User: The target is transposase DDE domain group 1 from Salegentibacter salegens, possibly one domain of the protein.

Target sequence: MTFPQGLTNGEDSIFISLVQLYVHHINFTNETLYLVNEREGSASRSWTFDRVYKMKNNIRFINNYIEKHPNLNRKQKSILDYSIYGIVSAIFNHLYYCFSIKNYLKILRVVRKQLNRKLDTGNITISKKKVRLLNLSLNWFSFTVLINQRFKQLSR

Starting minibinder: SKKEKLKKELKLGYNLFDDSDLSKEERKEHLKIIVEIIEEIYKKMGNNQEYLKIILDFFKEKQKEEL

Modelled complex:
Amino acid sequence: MTFPQGLTNGEDSIFISLVQLYVHHINFTNETLYLVNEREGSASRSWTFDRVYKMKNNIRFINNYIEKHPNLNRKQKSILDYSIYGIVSAIFNHLYYCFSIKNYLKILRVVRKQLNRKLDTGNITISKKKVRLLNLSLNWFSFTVLINQRFKQLSR
Amino acid sequence: SKKEKLKKELKLGYNLFDDSDLSKEERKEHLKIIVEIIEEIYKKMGNNQEYLKIILDFFKEKQKEEL
Repeated sequence: MTFPQGLTNGEDSIFISLVQLYVHHINFTNETLYLVNEREGSASRSWTFDRVYKMKNNIRFINNYIEKHPNLNRKQKSILDYSIYGIVSAIFNHLYYCFSIKNYLKILRVVRKQLNRKLDTGNITISKKKVRLLNLSLNWFSFTVLINQRFKQLSR
Repeated sequence: SKKEKLKKELKLGYNLFDDSDLSKEERKEHLKIIVEIIEEIYKKMGNNQEYLKIILDFFKEKQKEEL
């Protein structure tokens, strides 16, 4: 670690954690970044349930990172919570293409395990209402995501 | 028709995705937020999009039923 990030005041560990988070986020989420980048333009992609199911691991990774770094400040935690929100949204956007009642119930179960706390994205998200909806009910949030995807497909 | 298919999908989805553990007050809050989100999108489209109108009307009807 030869970066000048250790030059900041008493927040050196916070800056190192942010750098490590960005590096891990990029390397860890190459598959996730691919899925997120396809969410807006993709139609009839070969989204298998297995690919969607694996996305829960990205949520677990971020939650574990937050737990192991209790010194993260509120702004850093909000960045991580925004990432979790984006992953949850992407999961249900992609579930649209491999939807079944069985698949939906499985995804709800595993995502709910990873969302055992309310997300606080602070002021870093444009869609605070959507984050609030997710915090109130994963069921209703997932429904709005699937409906929006359906609307997009119908409007093409 | 695509419109009639959407209406059926909304009805089925609402019953399927409904969280039966929610209180009446929680359900009202969820419906309020959903309507607000859809209204914002509808306004951005000039209050003129047939599928969004159907979706908005559906959730407004559900909102009234909770009153």

Expert: Every structure and binding outcome here is computed, not measured.

User: The first trial edits the binder with I to Y at position 33 and I to L at position 37. Should we expect a gain in binding?

Expert: No, a large loss is predicted. In the binder's second helix, I33 lies against target K129, R132 and L133, and I37 against K129 and K130. The variant has no reliable placement. The tyrosine may be too bulky, though either edit could be responsible.

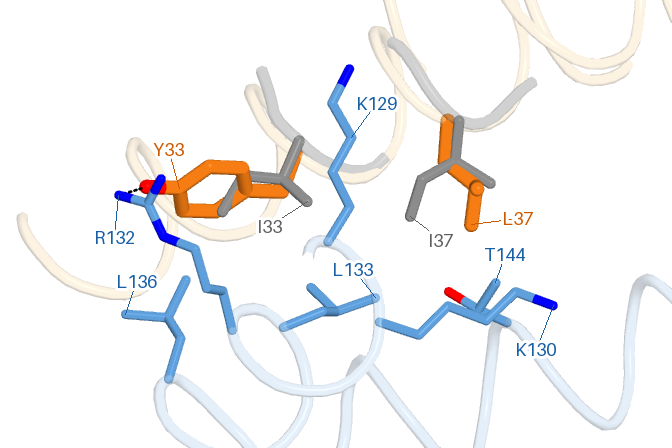
Edits at 33 and 37 near target K129, K130, R132 and L133, with old side chains gray, new ones orange and target residues blue. Only one of the repeated predictions is pictured each time, with dashes for its possible hydrogen bonds; the discussion ignores those that don't recur across predictions.

User: Should L to K at position 22 with E to D at position 29 bind worse than the parent, our best design so far?

Expert: No, it should bind far better by prediction, and it becomes the parent. The binder sits differently: loop residue 22 leaves target W140 for L136, while the shorter D29 keeps the salt bridge to target R132 but loses L136. Lysine may suit an exposed loop better than leucine, but neither edit is isolated.

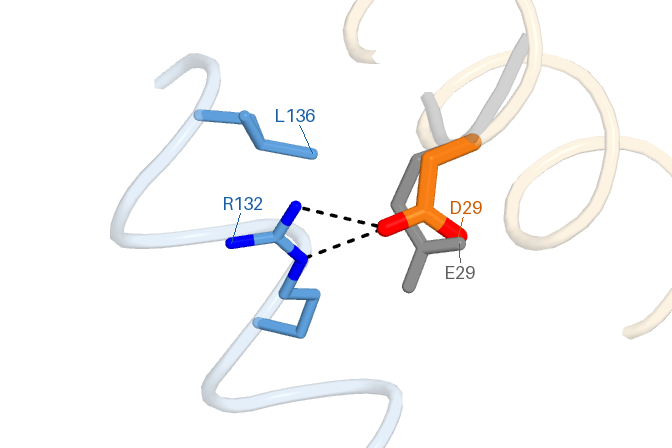
E to D at position 29 near target R132 and L136, with the old binder laid onto the new pose.

User: Would L to I at position 6 with E to G at position 36 make a stronger or weaker binder?

Expert: Much weaker, the predictions say, with no dependable pose. In the parent, L6 in the first helix touches target V19, and E36 pairs with target K129. Glycine removes that charge and may also loosen the second helix.

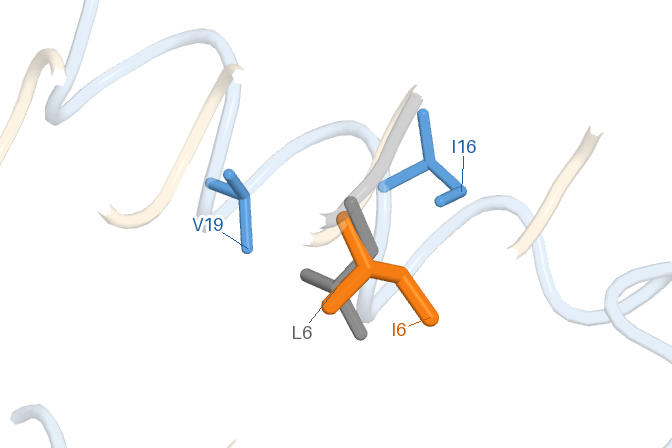
L to I at position 6, overlaid on the parent's pose near target I16 and V19.

User: Does it bind better with D to E at position 29 and H to Q at position 30?

Expert: Yes, better as modelled, and both edits carry forward. The restored glutamate reaches target L136 again while still pairing with R132. Q30 keeps the histidine's contact with target W140 but gives up L136. The pose shifts too, and binder D19 loses its salt bridge to target R112, so the gain has no single clear source.

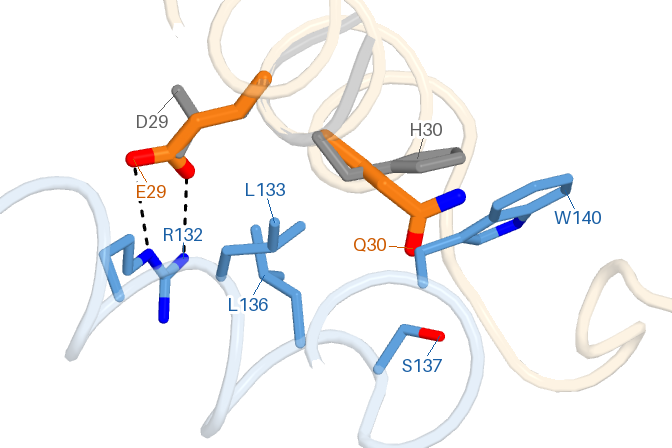
The edits at 29 and 30 beside target R132, L136 and W140.

User: Is Q to F at position 49 with L to R at position 52 a gain-of-binding variant?

Expert: No, it is predicted to lose heavily, and its placement is uncertain. Loop residue Q49 and third-helix L52 both rest against target F151. Arginine puts a charge where leucine met the ring, which plausibly hurts, although the new phenylalanine may contribute.

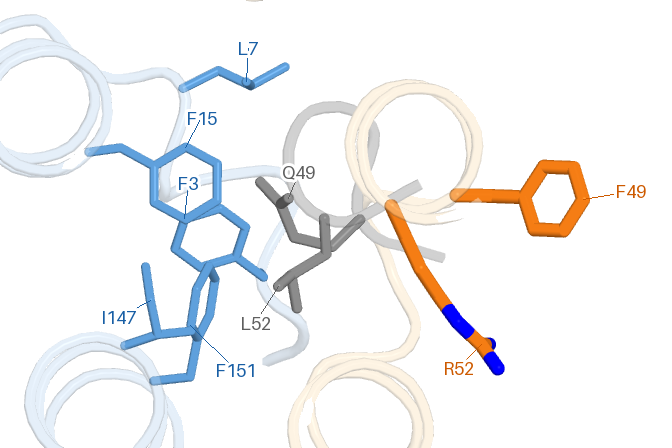
The edits at 49 and 52, overlaid on the parent's pose near target F3, I147 and F151.

User: Should G to I at position 13 with Q to D at position 49 bind worse than the parent?

Expert: No, better binding is predicted, making this the new parent. G13 in the first helix only grazes target V19, whereas in the shifted pose I13 meets target W140 and F143. D49 stays against target F151. Binder D19 gains a hydrogen bond to target W140, and binder I38 reaches target I147. A nonpolar side chain against two aromatic rings is an appealing explanation, though the edits come together.

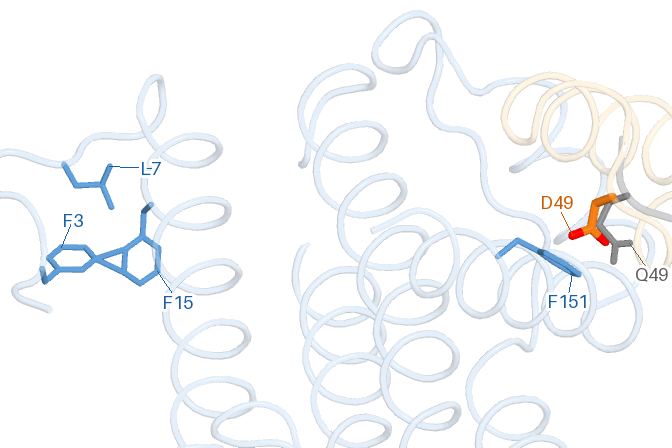
Q to D at position 49 with target F3, L7, F15 and F151.

User: With L to F at position 16 and I to W at position 41, is the binder stronger or weaker?

Expert: Weaker in the predictions, so the parent stays. F16 makes fuller contact with target L105 than leucine does. In the second helix, I41 fits against target I147, N148 and F151; tryptophan adds K152 and a hydrogen bond to N148 but loses I147. That nonpolar contact may matter more than the additions.

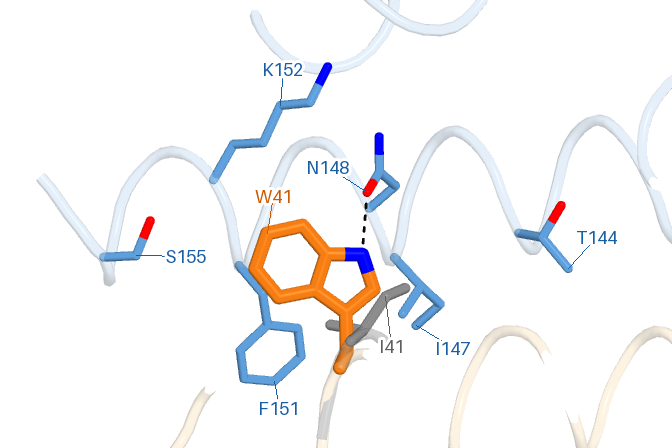
I to W at position 41 among target I147, N148, F151 and K152.

User: Does it bind better with K to I at position 22 and M to L at position 45?

Expert: No, it is expected to bind worse. K22 donates a hydrogen bond to the backbone of target L136, which an isoleucine side chain cannot do, and I22 makes no lasting contact. L45 keeps methionine's contacts with target F151 and S155. The bond from binder D19 to target W140 also disappears, so the loop is the likelier culprit.

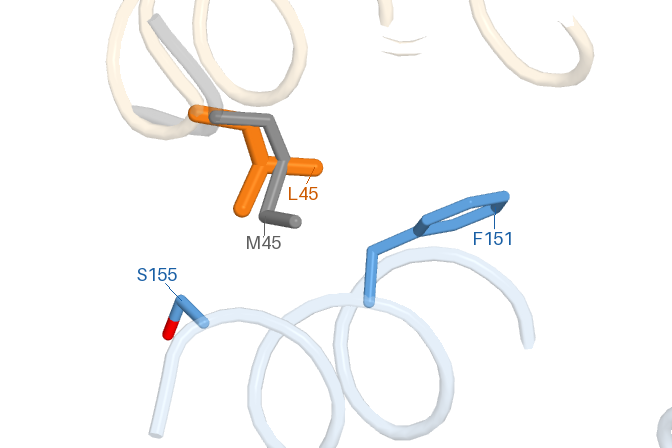
M to L at position 45 near target F151 and S155, with the two binders overlaid.

User: Should L to E at position 10 with L to M at position 52 count as a gain?

Expert: No, the predicted loss is large. M52 still meets target F151, but position 10 goes from brushing target F143 to touching I16 and Q20. Binder I13 and Y14 leave target W140 for residues near the target's N-terminus. The new charge may push the first helix off the aromatic patch.

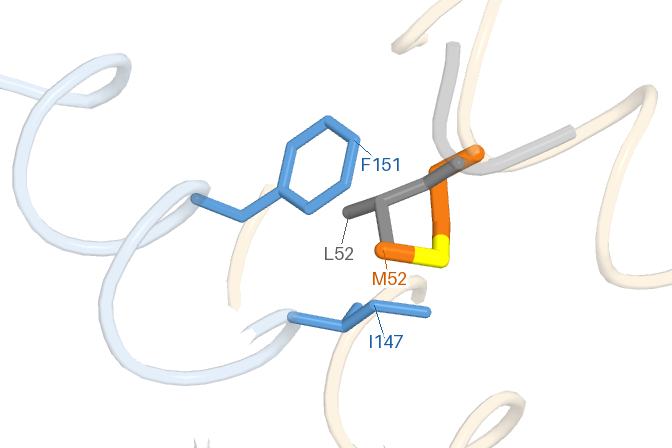
L to M at position 52 near target I147 and F151, with the two binders overlaid.

User: Should L to W at position 10 with M to F at position 45 bind worse than the parent?

Expert: Yes, the prediction is worse. W10 makes firmer contact with target F143, and F45 adds target K152 to F151 and S155. However, the pose shifts and binder I13 loses both W140 and F143 on the target. The larger rings may displace useful contacts.

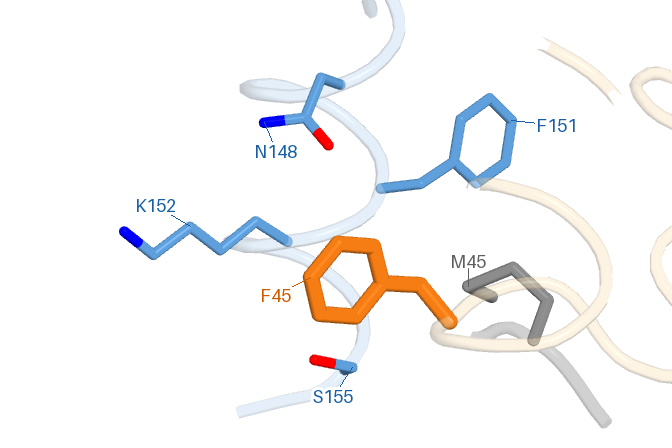
M to F at position 45 near target F151, K152 and S155, with the two binders overlaid.

User: Would you call I to A at position 34 with D to E at position 49 stronger or weaker?

Expert: Weaker, as computed. I34 in the second helix spans target L133 and W140, while alanine touches only W140, probably leaving a gap. E49 keeps the contact with target F151. Binder I13 and D19 also lose their hold on target W140.

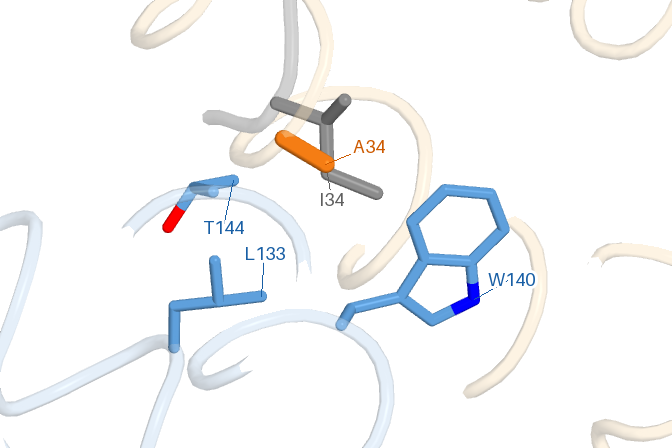
I to A at position 34 beside target L133, W140 and T144.

User: Is binding better with Y to R at position 14 and M to F at position 45?

Expert: No, it is predicted to be worse. Y14 in the first helix lies against target W140, which arginine hardly reaches. F45 again adds target K152, but binder I41 loses target F151. Both trials with F45 fall short, although each includes another edit.

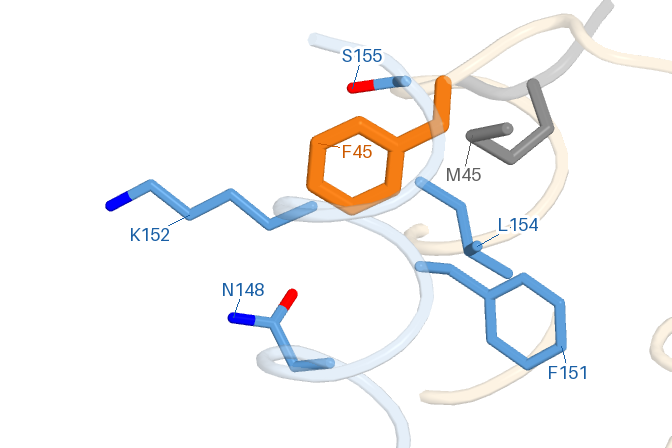
M to F at position 45 beside target F151, K152 and S155.

User: Does I to S at position 41 with F to S at position 59 gain binding?

Expert: No, it loses a great deal in the predictions. S41 forms a hydrogen bond to target N148 but gives up I147 and F151. F59 in the third helix nestles against target W140 and F143, while serine has no stable contact. Two small polar groups probably cannot replace that much nonpolar surface.

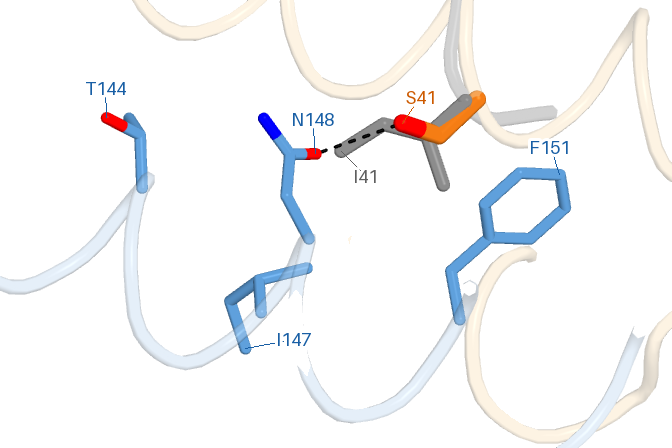
I to S at position 41 among target T144, I147, N148 and F151.

User: Should E to R at position 29 with I to R at position 41 bind worse than the parent?

Expert: Yes, far worse by prediction. R29 keeps target L136 but loses the salt bridge to R132. R41 leaves target I147 and N148, touching F151 and K152 instead. Both edits bring positive charge near basic target residues, so repulsion is plausible.

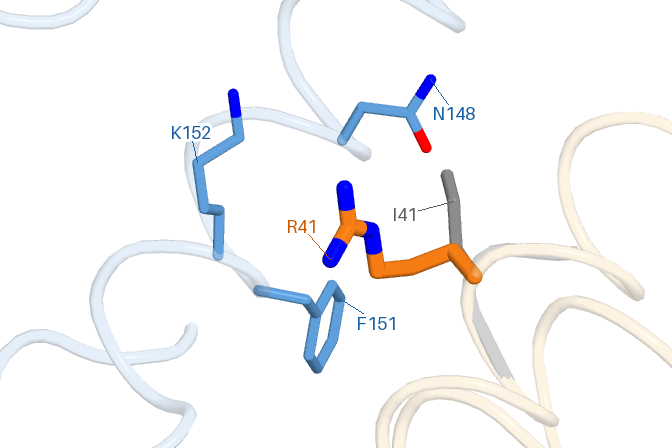
I to R at position 41 near target N148, F151 and K152, with the two binders overlaid.

User: Is the binder stronger or weaker with K to L at position 22 and L to D at position 67?

Expert: The predictions say weaker. L22 only skims target L136, without lysine's hydrogen bond, and binder D19 again loses its bond to target W140. Position 67, at the binder's end, makes no persistent contact either way. This points toward the loss of K22, though an indirect effect of D67 remains possible.

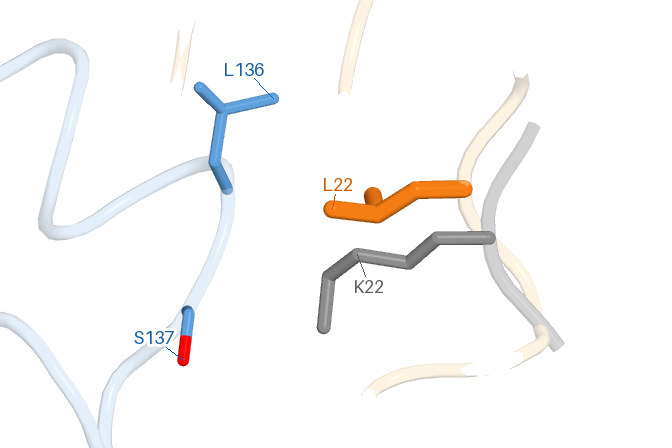
K to L at position 22 beside target L136 and S137.

User: Does it bind better with I to L at position 41 and F to D at position 59?

Expert: No, it is predicted to be far worse, with no trustworthy pose. Leucine is a modest change beside target I147 and F151, whereas aspartate replaces the ring against target W140 and F143 with a charge. That seems the likelier cause, without clearing L41.

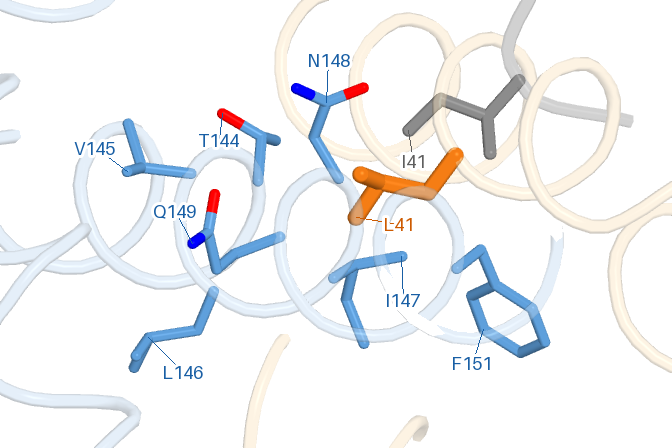
I to L at position 41, overlaid on the parent's pose near target I147, N148 and F151.

User: Should E to D at position 36 with F to E at position 59 be considered a gain?

Expert: No, a large loss is predicted, and again no convincing pose emerges. In this parent, E36 has only marginal contact with target K129, so suspicion falls on losing F59 from target W140 and F143. Every polar replacement tried at 59 accompanies a large predicted loss.

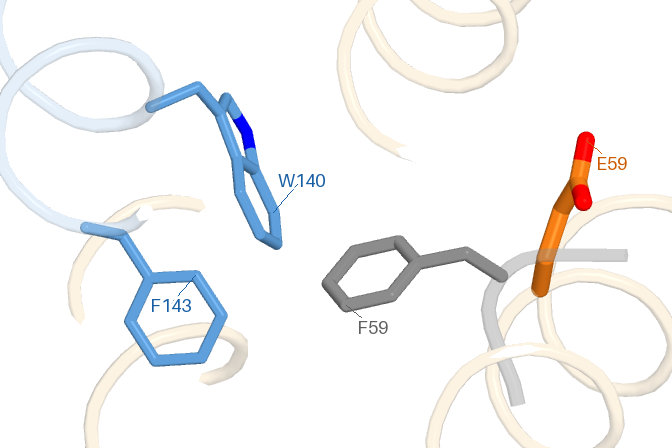
F to E at position 59 beside target W140 and F143.

User: Which design is best overall, and what does this target want?

Expert: The sixth trial's design is best, with a confidently modelled interface and far better predicted binding than the start. It carries I13, K22, Q30 and D49, with E29 restored.

Final sequence: SKKEKLKKELKLIYNLFDDSDKSKEERKEQLKIIVEIIEEIYKKMGNNDEYLKIILDFFKEKQKEEL

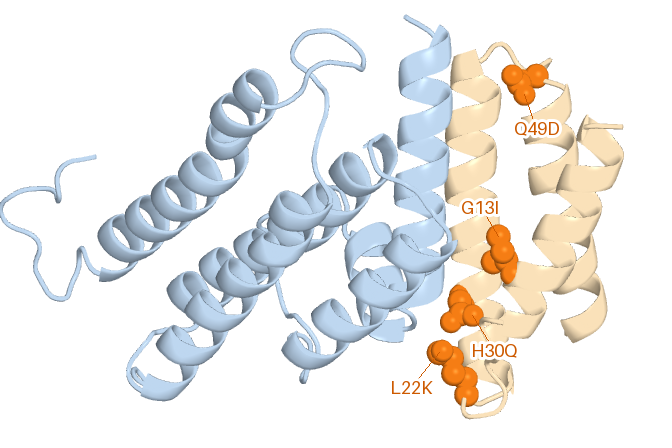
The final complex, target pale blue and binder pale orange, with side chains that differ from the start as orange spheres.

The predictions favor nonpolar cover for target W140 and F143, supplied by binder I13 and F59, with Y14 and I34 also against W140. They favor moderately sized hydrophobic side chains along the binder's helices: I33 and I34 at target L133, I38 and I41 at I147, and I41, M45 and L52 at F151.

Around these, the preferred design places acids opposite basic residues, with binder E29 at target R132 and E40 at K129. Its loop offers hydrogen bonds, from binder K22 to the target's L136 backbone and between binder D19 and target W140.

Because edits come in pairs, individual preferences remain inferences. The predictions argue against polar residues at binder position 59, hydrophobic ones at 22, a small side chain at 34, positive charge at 29, 41 or 52, and large rings at 10, 33, 41 or 45, even where they add contacts.